# A minibinder against a DUF1272 protein

The target was the DUF1272 domain-containing protein from Chlamydiota.

Target sequence: MDIACWKCGKHIADLPCRISFREMCPHCDSYLHCCKNCVNYQVGLPNNCKIPGTEHISYREGLNFCEEFVILGKAPGPQKDPKDALKRLFGD

Starting binder sequence: SFLRYFYQNVLDFIPELIRKYKKELSEEELVAFILEELEKDKEMMYAALLEQLRRNGGSEEDIERYISRRKAMKEAYALAEKEAERMVKEAMN

In silico complex, binder last:
């Protein structure tokens, strides 16, 4: 699978579906198996996590062993308002 | 459990090493290389687990989890070392 790094935003290609705990961004050496790169991460929720009752992990950029981890894996920057995308395609 | 979860992650590490190096190394050399890589990985994972304990503040619950997971990791790597020889033999034959 191909992702954008959660920290530096650069493209990372050919990752396996199940990310190893030790996997790091080749550009900035950030851990990929961390809370900030998890689909369940959401600031403002209890434990900043969509899943209730998860283990508290204060080092959210660090390598973790959370069994609920699901890699976020999406490009962080290009998603503009869908209306803007349509304007680009059709003009005006 | 944590042991099963962690062991599966360690096992996934071995096929990647086999695929990368089976054309360059003999069976015996590849086993030795994988065992060395597993040892390096074990030390990295121990350091990460300790860092989690330090960052979380060291409550009784945090310490108990650290001890339990450290023991599970030691067992997982011991199992993986035994399995590595079998996996290399199967992949080379």
């Amino acid at each position: 699978m191909d992702i954008a790094c959660w920290k530096c935003g650069k493209h990372i290609a050919d990752l396996p579906c199940r990310i190893s705990f030790r996997e790091m961004c080749p550009h900035c050496d950030s851990y990929l198996h961390c809370c900030k790169n998890c689909v369940n991460y959401q600031v403002g929720l209890p434990n900043n996590c969509k899943i209730p009752g998860t283990e508290h992990i204060s080092y959210r950029e660090g390598l973790n062993f959370c069994e609920e981890f699901v890699i976020l894996g999406k490009a962080p920057g290009p998603q503009k308002d869908p209306k803007d995308a349509l304007k680009r395609l059709f003009g005006d | 459990s944590f042991l099963r979860y962690f062991y599966q992650n360690v096992l996934d590490f071995i096929p990647e090493l086999i695929r990368k190096y089976k054309k360059e190394l003999s069976e015996e050399e590849l086993v030795a290389f994988i065992l060395e890589e597993l040892e390096k990985d074990k030390e990295m994972m121990y350091a990460a687990l300790l860092e989690q304990l330090r960052r979380n503040g060291g409550s009784e619950e945090d310490i108990e989890r650290y001890i339990s997971r450290r023991k599970a990791m030691k067992e997982a790597y011991a199992l993986a070392e035994k399995e590595a020889e079998r996996m290399v033999k199967e992949a080379m034959n």

Every structure and effect reported here came from computer predictions of the interface, not from measurement.

## The first two helices and the target's loops

The first variant made Q52→N + N56→Q in the binder's second helix. Q52 had hydrogen-bonded to the backbone of target L63 and rested on target F65, while N56 had bonded to target H56 and S58. The model indicated essentially unaltered binding, so the starting sequence remained the working design. N52 kept the L63 bond and Q56 the H56 bond, suggesting that amides of different lengths could still do part of the job.

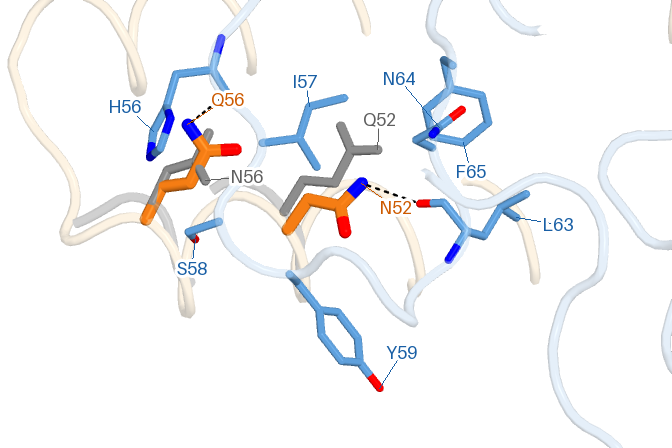
Q52→N + N56→Q near target H56, S58, L63 and F65, with old side chains gray, new ones orange and target residues blue. Each close-up shows one of several predicted models, with close polar atoms joined by dashes; a bond that most other predictions lack is treated as absent in the text.

F13→N + R55→I replaced a ring that lay against target R22 and an arginine that lay against target Y59, its backbone bonded to target S58. The pair was expected to weaken binding greatly and was dropped. The binder could not be placed reliably. Losing either side-chain contact might have been responsible.

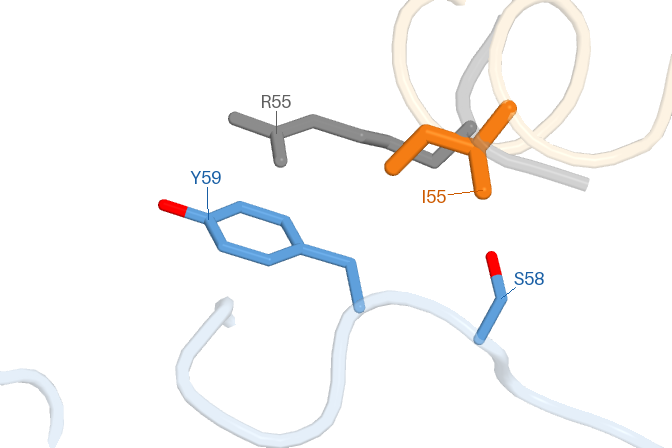
R55→I laid onto the earlier design's pose, beside target S58 and Y59.

F13→Y + L49→F changed residues touching target R22 and F65, respectively. With the working design as the baseline, predicted affinity stayed about level, and the pair was not kept. Both new rings retained those partners. Binder N9 gained a hydrogen bond to R22, and binder Q52 traded F65 for target Y59, apparently without net benefit.

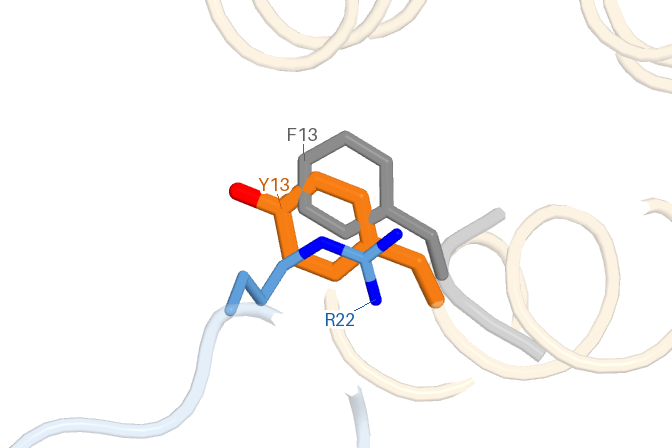
F13→Y beside target R22.

D41→Q + R65→Y altered an aspartate salt-bridged to target R22 and a third-helix arginine resting on target E55. The computed change in binding was a large decrease, and the variant was discarded. No dependable complex emerged. Each mutation removed a charge facing an opposite one, so either could have contributed.

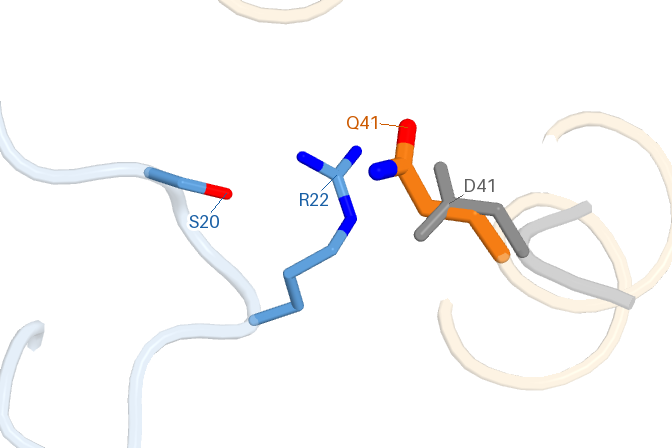
D41→Q superimposed on the earlier design's pose, near target S20 and R22.

L49→Y replaced a second-helix leucine that touched target F65. Predicted affinity showed no real departure from the working design, which kept its leucine. Y49 still met F65, although binder Q52 no longer did. Position 49 seemed to accommodate a ring without profiting from it.

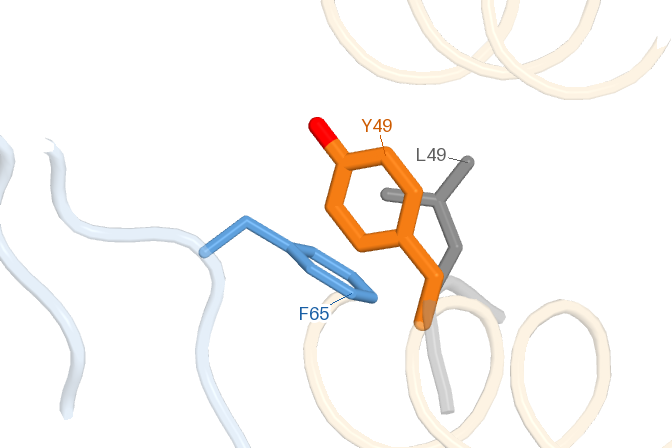
L49→Y beside target F65.

D41→E lengthened the acid that both leaned on target R22 and paired with its charge. The model returned roughly unchanged binding, and aspartate stayed. E41 preserved the salt bridge, though binder F13 lost touch with R22 and other nearby contacts lapsed. Charge may have mattered more here than exact fit.

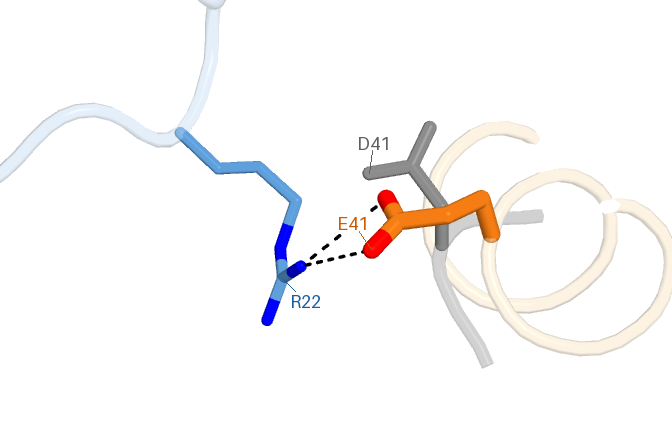
D41→E beside target R22.

## Around target E55 and F65

R69→N changed the third-helix arginine that formed a salt bridge with target E55. It was expected to weaken binding and was rejected. The short, neutral N69 found no lasting partner on the target. Because this mutation came alone, it gave good reason to infer that the bridge was useful.

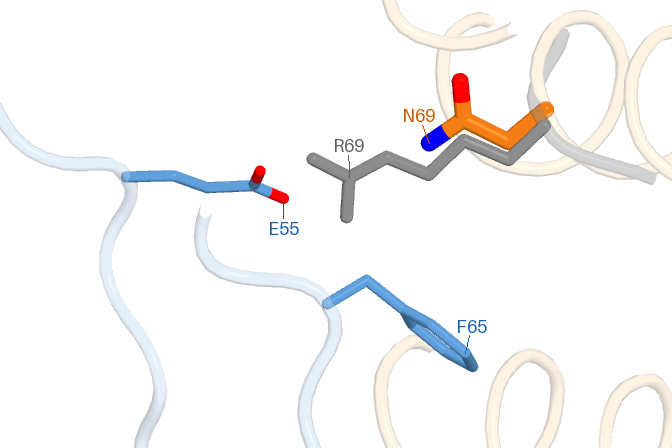
R69→N near target E55 and F65.

F6→Y + Y77→Q combined a first-helix position set against target F21 and F65 with a third-helix position that had no regular target contact. Modelled affinity remained near baseline, and neither mutation was retained. Y6 met both target rings, Q77 stayed out of the interface, and binder N9 gained a hydrogen bond to target R22. The added hydroxyl was probably tolerated because the ring remained.

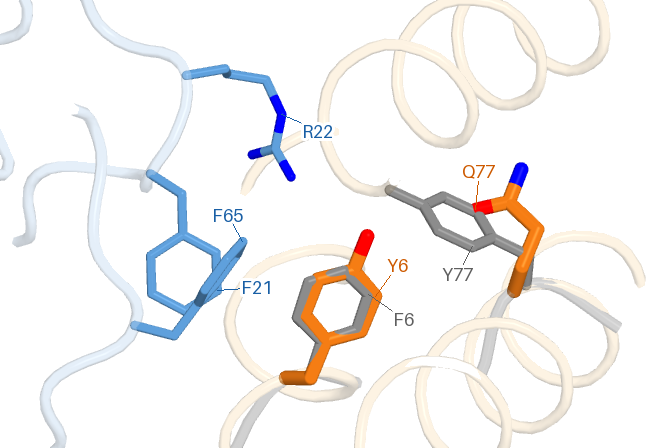
F6→Y + Y77→Q, shown with target F21, R22 and F65.

M45→G + R69→K changed a second-helix methionine nestled among target F21, R22, L63 and F65, along with the partner of target E55. Computed binding fell sharply, and the working design stood. The model found no trustworthy arrangement for the complex. Glycine removes the side chain and tends to destabilize helices, whereas lysine preserves charge, so M45→G was the likelier cause, though it was not isolated.

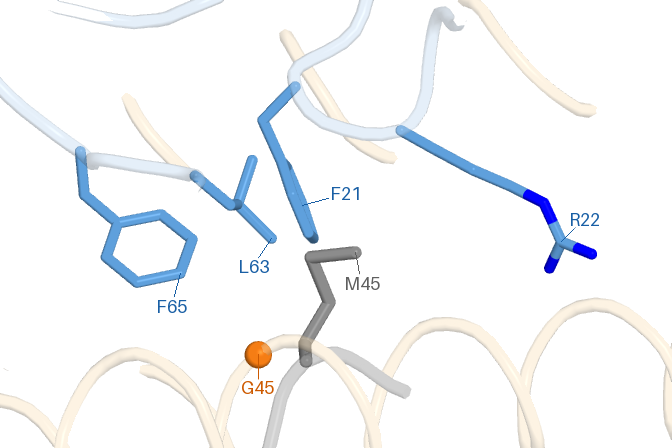
M45→G amid target F21, R22, L63 and F65.

F2→I + R65→F replaced residues resting on target F65 and E55, respectively. Predicted affinity declined from the working design, and the pair was set aside. I2 contacted target E67 instead, while the binder's new F65 still touched E55. Binder Y5 and Q52 also left target F65, and Q52 lost its bond to target L63. Thinner coverage of the target ring, or the missing positive charge, could have explained the decline.

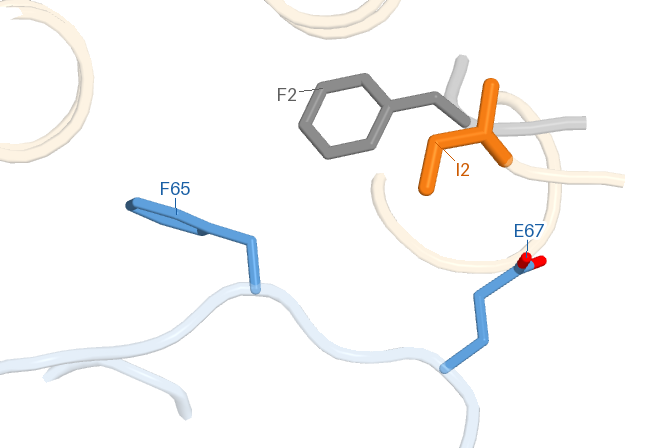
F2→I near target F65 and E67.

## The first helix at target F21 and R22

F13→Y, this time alone, added a hydroxyl to the ring lying against target R22. The model indicated improved binding, and this variant became the working design. Y13 stayed on R22, binder N9 switched its hydrogen bond from the target F21 backbone to R22, and binder Q52 bonded to the target Y59 backbone. Binder Q8 and Q52 lost their respective contacts with target R18 and F65.

The new bonds may have helped, but they had also appeared with F13→Y + L49→F, so the contacts did not fully explain the gain. The comparison suggested that L49→F had offset the tyrosine's benefit.

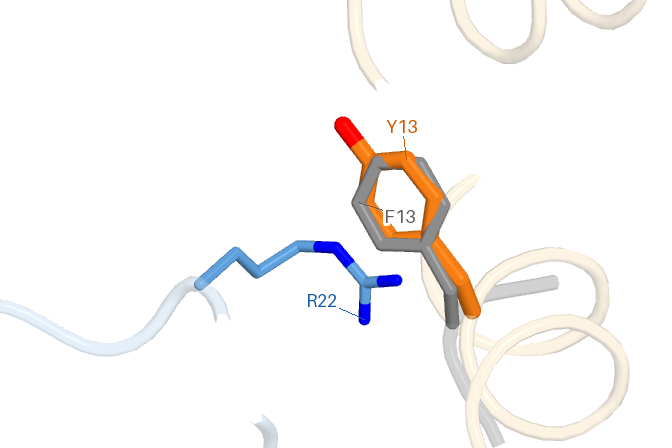
F13→Y against target R22.

F6→I + R69→E exchanged the ring touching target F21 and F65 for a branched side chain, and reversed the charge paired with target E55. Binding was expected to be far weaker, and neither change was carried forward. The binder's placement was uncertain. Lost aromatic packing and repulsion between the glutamates were both plausible causes.

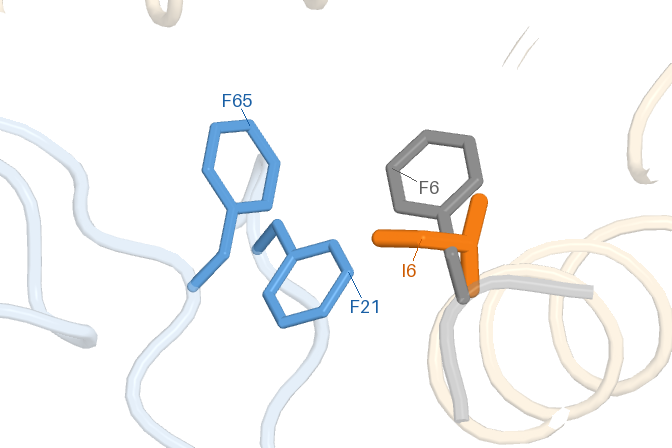
F6→I near target F21 and F65.

N9→D + R69→K changed an asparagine that touched target S20 and F21 and bonded to target R22, together with the arginine bridged to target E55. Relative to the working design, predicted affinity rose, and both mutations joined Y13. D9 kept the packing, formed a salt bridge with R22 and restored the bond to the F21 backbone, while K69 maintained the E55 bridge. The added charge pair offered a likely explanation, although the two contributions were not separated.

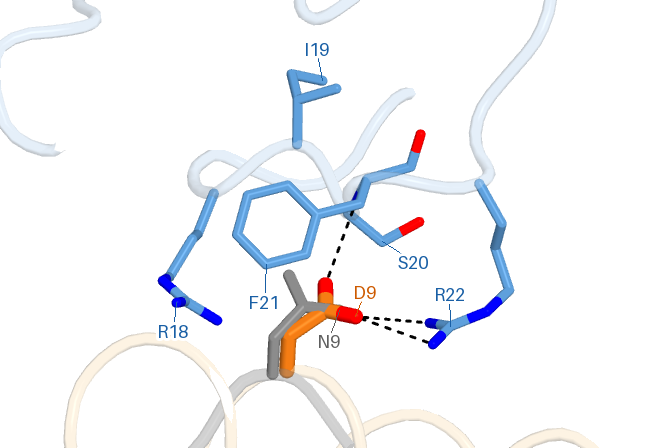
N9→D near target R18, S20, F21 and R22.

## The polar flanks of the interface

R55→N + N56→F altered neighbours in the second helix. R55 had leaned on target Y59 and bonded through its backbone to target S58, while N56 had bonded to target H56 and S58. The computed change in binding was a decrease, so the pair was dropped. N55 merely touched S58, and F56 touched H56. Phenylalanine cannot replace an amide's hydrogen bonds, which may have mattered alongside the contacts lost at position 55.

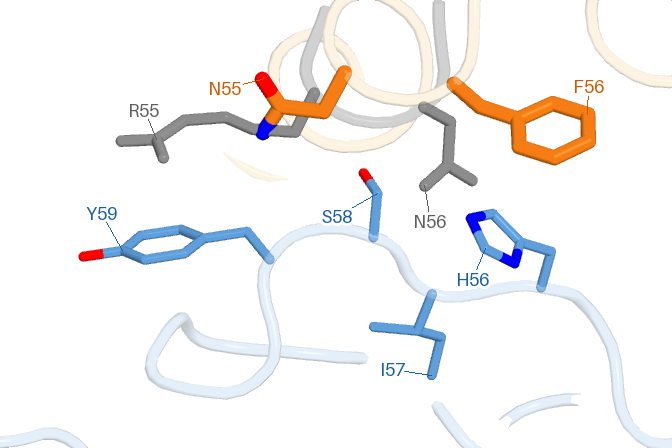
R55→N + N56→F beside target H56, I57, S58 and Y59.

Y13→V put a small branched residue in place of the ring against target R22. Predicted affinity fell below that of the working design, which retained tyrosine. V13 scarcely reached R22, binder M45 lost target F21 and R22, and binder Q52 lost its bond to target Y59. A large ring here probably supported the surrounding interface as well as its own contact.

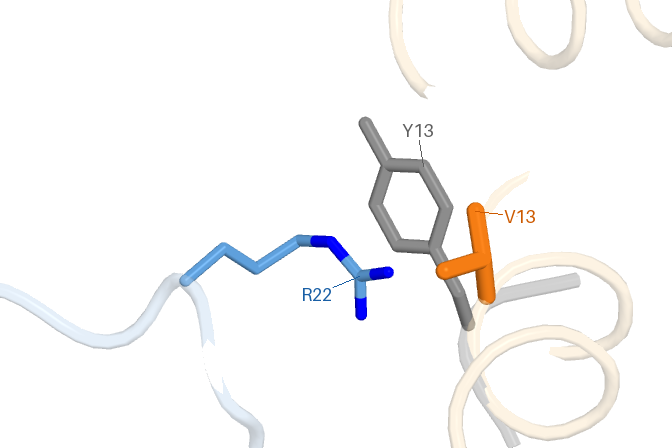
Y13→V beside target R22.

R65→K exchanged the arginine resting on target E55 for another basic residue. The model showed little change in binding, and arginine stayed. K65 made the same contact, consistent with either long, positive side chain suiting this position.

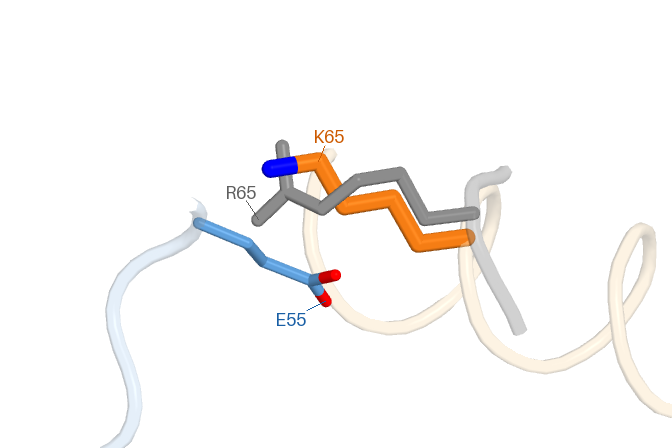
R65→K beside target E55.

## The whole interface

The best design overall carried N9→D + F13→Y + R69→K and was predicted to bind far better than the starting sequence.

Final binder sequence: SFLRYFYQDVLDYIPELIRKYKKELSEEELVAFILEELEKDKEMMYAALLEQLRRNGGSEEDIERYISKRKAMKEAYALAEKEAERMVKEAMN

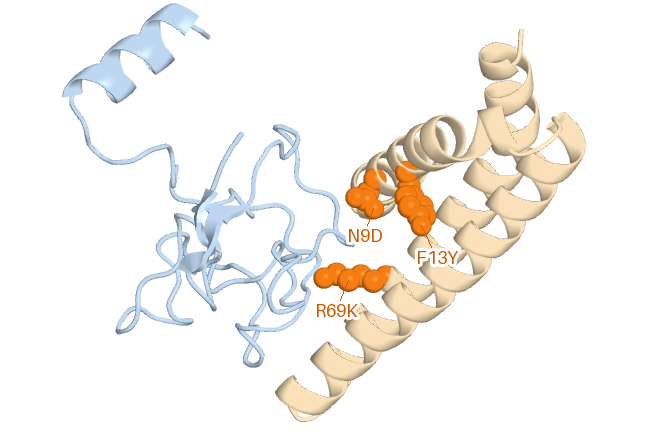
The final complex, with the target pale blue, the binder pale orange and the side chains from N9→D + F13→Y + R69→K as orange spheres.

The predictions favored a binder that covered target F21, L63 and F65 with substantial hydrophobic side chains. Binder F2, Y5, F6 and M45 supplied this cover, assisted by A48, L49 and M73, although Y5, A48 and M73 were never varied. Tyrosine was tolerated at positions 6 and 49.

Around that patch, the predictions favored complementary charges and hydrogen bonds. Target R22 was best served by acids at binder positions 9 and 41 and a tyrosine at 13, while the untested binder D12 paired with target R18. Target E55 suited arginine or lysine at binder positions 65 and 69. Amides at binder positions 52 and 56 bonded to the target's loop backbone, beside binder R55 on target Y59.

The clearest things to avoid, on these predictions, were a small residue at position 13 and a short, neutral one at 69. Glycine at 45, loss of the ring at 2 or 6, neutral residues at 41 or 65, an acid at 69 and replacement of R55 or the position 56 amide also accompanied weaker predicted binding, but only in paired mutations, so their individual costs remained uncertain.